# Substitutions in a minibinder against an insect phosphotransferase

The surface that this binder covers, on a phosphotransferase from Neoptera, is largely helical, with hydrophobic patches bordered by polar loops. The binder is a 77-residue protein with three helices, a long loop between the second and third, and a short strand near its C terminus.

Target sequence: MAVLRFGDKRGSFKNCKNVLEKLGIHGVSDQDCANVRYICECVTRRAAHLASAGVATLINKMNVESVTVGVDGTLYRKHPYFHDLMIDKILDLISPNVKAIDFI

Starting binder: MSRRVAEQLVRIMNEAVRNPTDEILDIFLELPAVAAEEPSEEKPGGADPEDVRRVTRALDAVMAIRVARAFGGDSSN

The two are predicted to dock like this:
Amino acid sequence: MAVLRFGDKRGSFKNCKNVLEKLGIHGVSDQDCANVRYICECVTRRAAHLASAGVATLINKMNVESVTVGVDGTLYRKHPYFHDLMIDKILDLISPNVKAIDFI
Amino acid sequence: MSRRVAEQLVRIMNEAVRNPTDEILDIFLELPAVAAEEPSEEKPGGADPEDVRRVTRALDAVMAIRVARAFGGDSSN
Repeated sequence: MAVLRFGDKRGSFKNCKNVLEKLGIHGVSDQDCANVRYICECVTRRAAHLASAGVATLINKMNVESVTVGVDGTLYRKHPYFHDLMIDKILDLISPNVKAIDFI
Repeated sequence: MSRRVAEQLVRIMNEAVRNPTDEILDIFLELPAVAAEEPSEEKPGGADPEDVRRVTRALDAVMAIRVARAFGGDSSN
């Protein structure tokens, strides 16, 4: 319960605004941040699909039946669902000859 | 999203594309993660659709560079 109060139920966008200030953008409203969040959601999905296409291409070129995939990076580690987007898309794109795949 | 914020974002992202340093790319990677974690119920809207498209394209380009570096940095000799 104390965590929810700390989570700022009224929408401060504190962390989002801090990142924008690192970029030199000041005086950012809550509405500005809501639009940025929407844009980030769209772009994140596209970036996950692009990265997944790259990984799937590498896996398919290996022409193996079993593969272990390790992905790392700020977005993969920190974003709440980026890794799920990647895993789902990689599975969509790899050859049916791949019988076993493990993600670490 | 105000026209000012959109124009500032596009300008900064285009410069990051032209001169991609690890520092600036890391900041732009942080933005989607912190935005996705915000509990705010504030809804998007009130922005010129063209401004939204411009910012989206610019951020796509920054992300594409980061993705390309991930694969290019591991290209074998």

Binder helices 1 and 2 enclose target V19, L23 and I25, and helix 2 continues toward H79 and P80. The long loop passes target F13 and R37, while helix 3 lies along I39, C40 and V43.

Nothing here is measured in a laboratory; structures and outcomes alike are computed. Each mutant is made from, and compared with, the reference: the best design so far, initially the starting binder.

## 1. A36→L

Binder A36, in helix 2, rests against target H79 and P80. A36→L is predicted to be neutral for binding, and the reference stands. The leucine reaches target E41 instead, and binder L29, L31 and P32 each lose a contact. The larger side chain appears to be accommodated without adding anything overall.

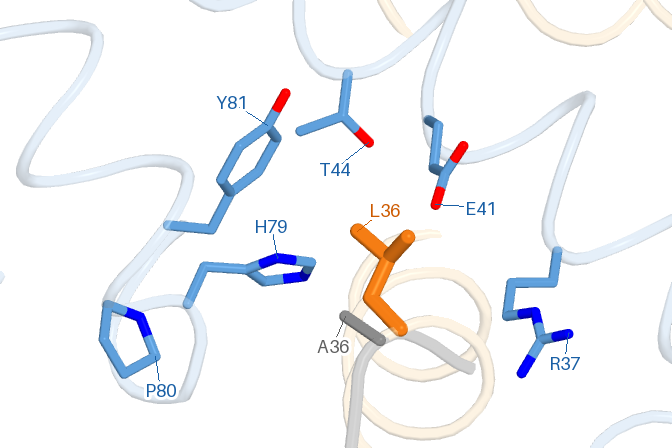
A36→L near target E41, H79 and P80, with the old side chain gray, the new one orange and target residues blue. In every panel, a dashed line is a polar contact in that particular model; the text follows the consensus of the predictions, so the two can differ.

## 2. E42→V

Binder E42, in the long loop, lies against target F13, D30, Q31 and A34, and its backbone hydrogen-bonds to R37. The predicted binding outcome for E42→V is a wash, so it is not kept. Valine preserves all these contacts, suggesting that the backbone and the nearby side-chain carbons matter more than the charge.

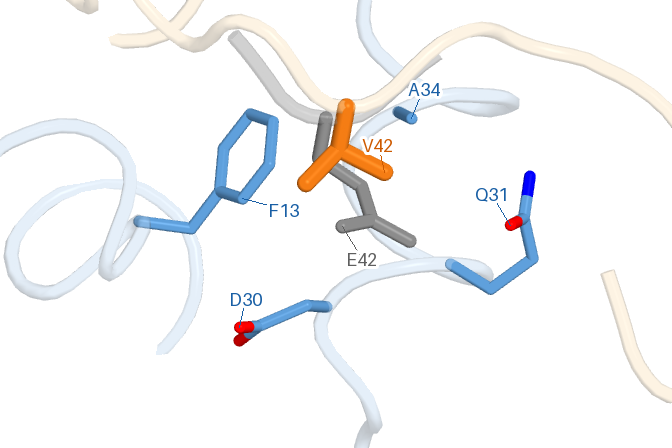
E42→V among target F13, D30, Q31 and A34.

## 3. L9→P

Binder L9, in helix 1, contacts target I25. With L9→P installed, the binder is expected to be far inferior, and the mutant is discarded. No reliable bound structure emerges, so its contacts cannot be read. Proline lacks the amide hydrogen needed within a helix and probably disrupts helix 1.

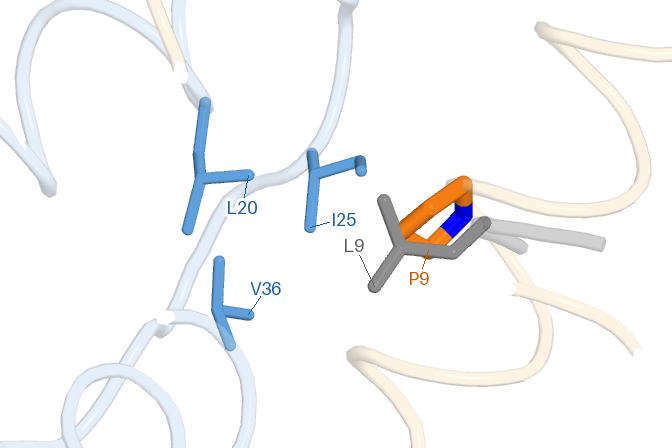
L9→P with target L20, I25 and V36.

## 4. M1→T

Binder M1, at the N terminus, lies against target N35 and I39. In the model, the M1→T mutant seems to bind less strongly than the reference, and it is set aside. Threonine only grazes target D32. Binder P44 also loses target N35, although binder D26 gains a hydrogen bond to target T74. A short polar side chain probably cannot replace methionine's flexible hydrophobic reach.

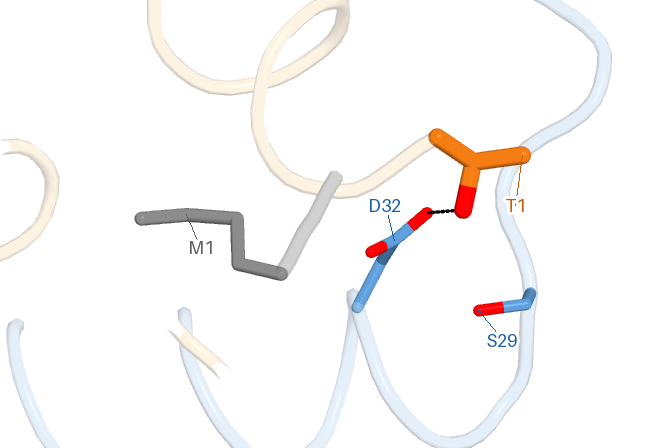
M1→T near target S29 and D32, with the old binder superimposed on the new pose.

## 5. Q8→E, E37→S and E42→V

Binder Q8 in helix 1 contacts target I25, E37 in helix 2 contacts P80, and E42 occupies its loop site beside F13. Together, the substitutions leave predicted affinity essentially unaltered, and none is kept. Binder E8 and V42 retain the old contacts, while S37 only brushes P80. Binder E38 gains contact with target N15 and a hydrogen bond to the C16 backbone, so small gains and losses may cancel.

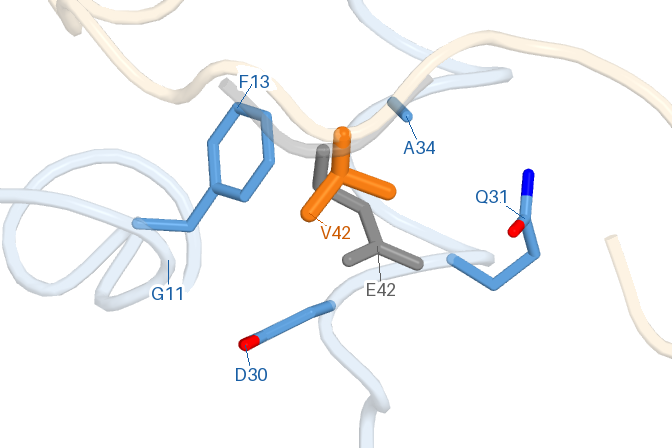
E42→V with target G11, F13, D30, Q31 and A34.

## 6. V5→F

Binder V5, in helix 1, touches target I25 and D32. Carrying V5→F, the binder is predicted to bind better, and this mutant becomes the reference. Phenylalanine keeps both contacts and adds target L20, V28 and V36. The ring likely fills a hydrophobic recess too deep for valine, outweighing the loss of hydrogen bonds from binder R4 to the backbone of target H26 and G27.

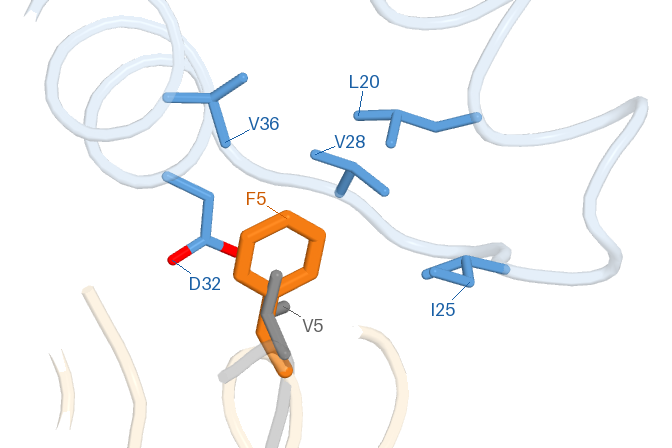
V5→F among target L20, I25, V28, D32 and V36.

## 7. A36→V, K43→R and D74→N

Binder A36 meets target H79 and P80, loop residue K43 grazes A34, and strand residue D74 has no stable partner. This combination is computed to be unfavorable for binding and is dropped. Binder V36 exchanges its partners for target Y81, R43 skims Q31 and A34, and N74 remains unengaged. Binder E38 and P39 also lose contacts at target G11 and S12. Branched valine may fit poorly, but its effect is not isolated.

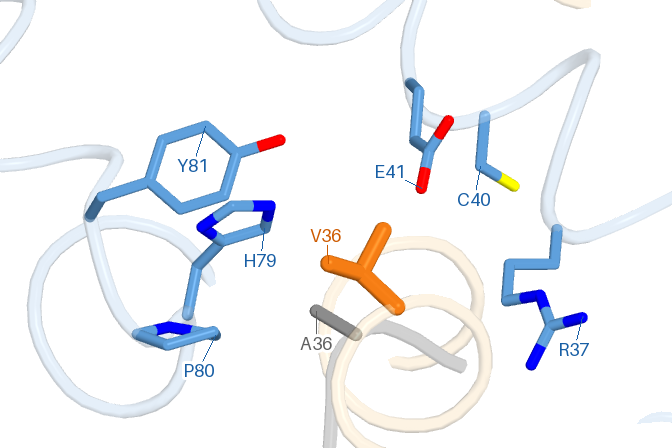
A36→V near target H79, P80 and Y81.

## 8. A70→S

Binder A70, at the end of helix 3, makes no lasting contact with the target. Against the reference, the predicted outcome for A70→S is a loss, so alanine stays. Serine is equally unengaged, and only the contact between binder E38 and target G11 disappears. The contacts offer little explanation, though serine's lower helix propensity may contribute.

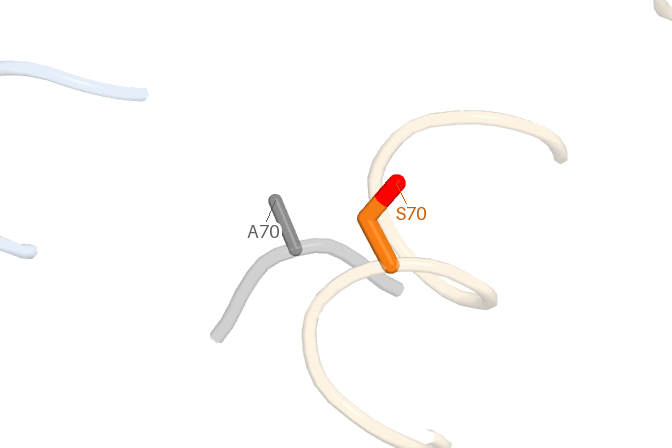
A70→S, with no target residue close enough to be drawn.

## 9. A36→L with F5 present

Binder A36 still rests on target H79 and P80 in the reference containing F5. With A36→L installed, the model yields an inferior binder, which is not retained. Leucine moves to target C40 and E41, while binder P32, A33 and E37 lose target L75, K78 and P80, respectively. Every larger residue tried here forfeits H79 and P80. Since leucine is neutral in mutant 1, the cost apparently depends on the rest of the binder.

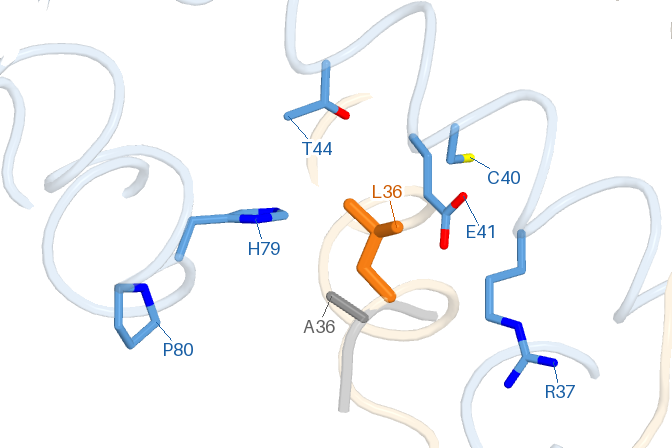
A36→L with target C40, E41, H79 and P80.

## 10. I24→M, D26→P and F28→L

In binder helix 2, I24 and F28 both contact target L23, and D26 lightly touches T74. This triple mutant appears, by prediction, to bind less strongly than the reference and is discarded. Binder M24 and L28 still reach L23, but P26 has no stable partner, E30 loses target V19, and E38 loses G11 and S12. Proline may distort the helix, although the three effects cannot be separated.

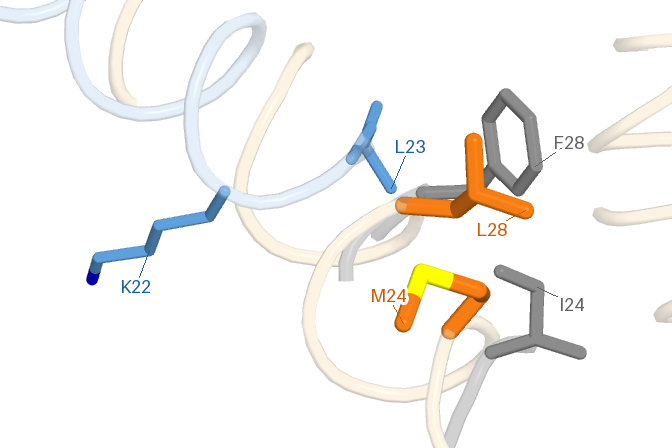
I24→M and F28→L beside target K22 and L23.

## 11. S40→Q

Binder S40, in the long loop, contacts target G11 and F13 and hydrogen-bonds through its backbone to R37. S40→Q decreases the computed affinity, so serine remains. Glutamine only skims target R37 and E41, and a backbone bond to R37 forms from binder P39 instead. Binder A33 and E37 lose target H79 and P80. The longer side chain seems to displace the loop.

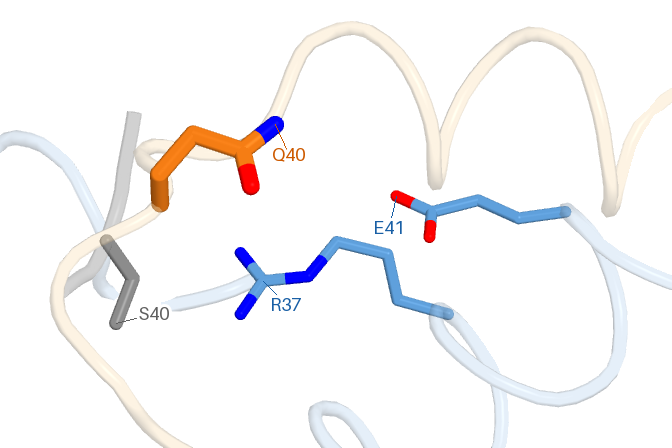
S40→Q near target R37 and E41, with the old binder superimposed on the new pose.

## 12. G73→V, D74→R and S75→P

In the binder's strand, G73 and D74 lack stable partners, and S75 brushes target G70, V71 and D72. Carrying all three substitutions, the binder is expected to bind better than the reference and replaces it.

Binder V73 now contacts target L58, M62 and V69, and P75 also meets M62. Binder R74 lies against target T68 and pairs with it backbone to backbone. Elsewhere, binder E38 moves its hydrogen bonds to target N15 and C16. The strand appears to join the edge of a target sheet while covering hydrophobic surface. Valine suits both roles, but the gain belongs to the set.

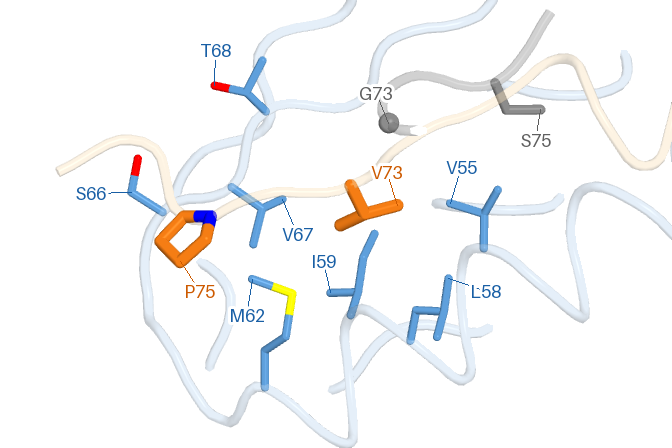
G73→V and S75→P near target L58, M62 and T68, with the old binder superimposed on the new pose.

## 13. I27→T, V73→G and R74→S

Binder I27, in helix 2, contacts target K22 and L23; V73 covers L58, M62 and V69; and R74 pairs with T68. The combination is predicted to be strongly unfavorable for binding, and the reference holds. Binder T27 keeps both partners, whereas G73 and S74 have no stable contact. Release of the strand is the likeliest cause, even with P75 present, though a more polar position 27 may contribute.

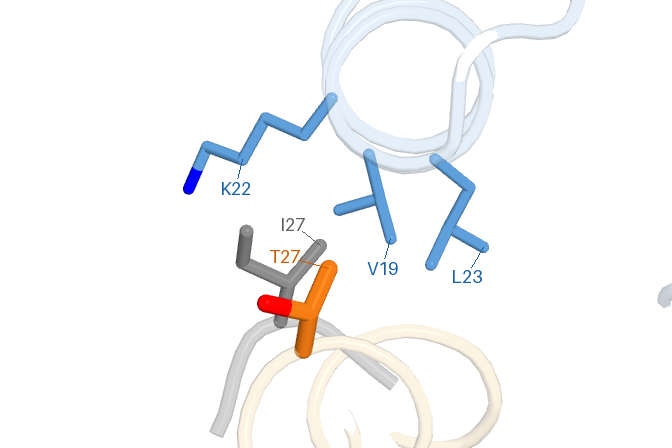
I27→T beside target V19, K22 and L23.

## 14. S40→G

In the current reference, binder S40 touches target F13 and bonds through its backbone to R37. The computed outcome for S40→G is a wash, and it is not adopted. Glycine loses F13 but keeps the hydrogen bond, and binder A35 gains target C40. Taken with the glutamine result, this suggests that small size and backbone placement matter more than the hydroxyl.

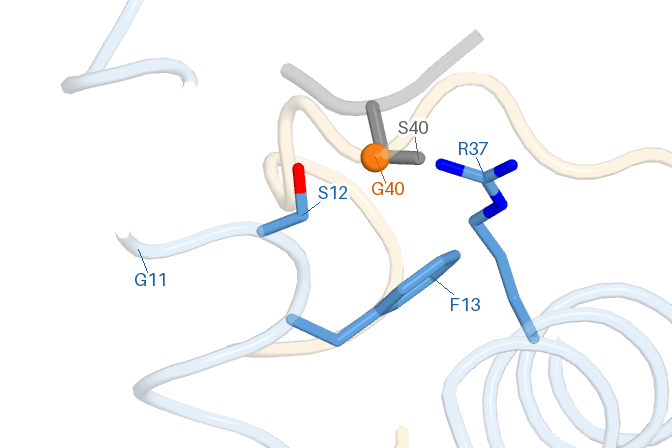
S40→G with target G11, S12, F13 and R37.

## 15. E41→D

Binder E41, in the long loop, has no persistent target contact. With E41→D installed, the binder is predicted to be equivalent, leaving the reference unchanged. Aspartate grazes target K9, and a hydrogen bond between binder S76 and target S66 is lost. Shortening a largely unengaged side chain while preserving its charge plausibly matters little.

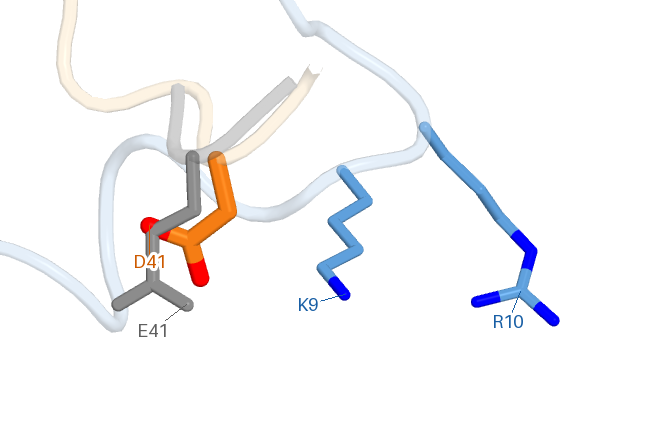
E41→D near target K9 and R10.

## 16. S40→G, V67→I and G72→S

Binder S40 contacts target F13 and R37, V67 in helix 3 brushes A47 and A51, and strand residue G72 pairs with the backbone of target G70. The modelled mutant seems to bind about as strongly as the reference and is not kept. Binder G40 and S72 preserve the backbone bonds, while I67 adds only glancing contacts with target L75 and F82, probably too light to help.

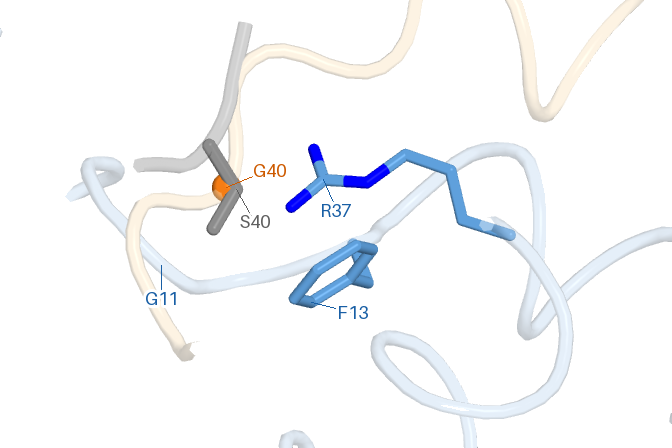
S40→G near target G11, F13 and R37.

## 17. V55→K

Binder V55, in helix 3, lies against target I39. V55→K sharply decreases the predicted affinity and is rejected. Lysine finds no stable partner, and binder I24, I27 and L29 lose target L23, K22 and T74, respectively, despite a few new contacts elsewhere. A charge at this hydrophobic site probably disturbs how the helices sit on the target.

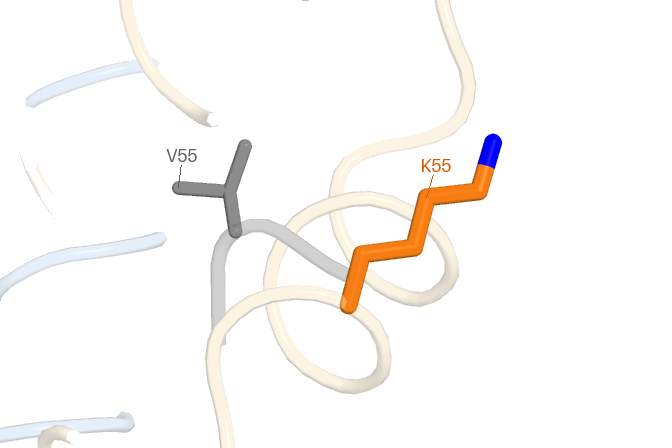
V55→K, with the old binder superimposed on the new pose and no target residue close enough to be drawn.

## What the target asks of a binder

The best design is mutant 12, which carries V5→F, G73→V, D74→R and S75→P. It is predicted to bind far better than the starting binder, with a confidently modelled interface.

Final binder: MSRRFAEQLVRIMNEAVRNPTDEILDIFLELPAVAAEEPSEEKPGGADPEDVRRVTRALDAVMAIRVARAFGVRPSN

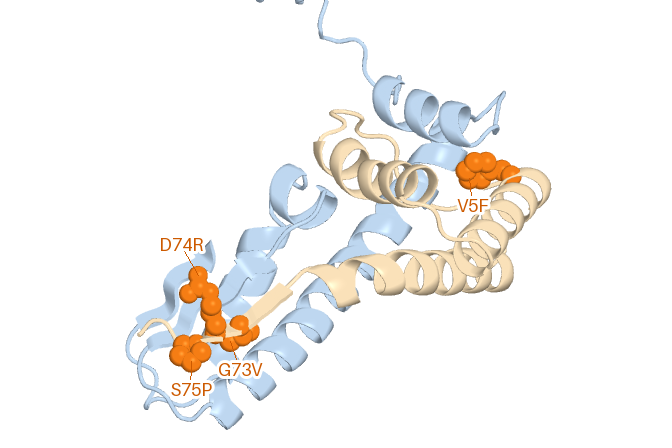
The final complex, with the target pale blue, the binder pale orange and the side chains that differ from the start as orange spheres.

The predictions favor hydrophobic side chains that fill the available space: phenylalanine at binder position 5 among target L20, I25, V28 and V36, leucine at 9 against I25, and methionine at 1 and valine at 55 against I39. They also favor V73, R74 and P75 as a set, covering target L58, M62 and V69 within a binder strand that pairs with the backbone of target S66, T68 and G70.

Small residues suit binder positions 36, beside target H79 and P80, and 40, where serine or glycine keeps the backbone bond to target R37. Binder positions 41 and 42 tolerate the replacements tried. The predictions argue against proline within helix 1, a charge at 55, threonine at 1, serine at 70, extra bulk at 36 or 40, and combinations that detach the strand from the target.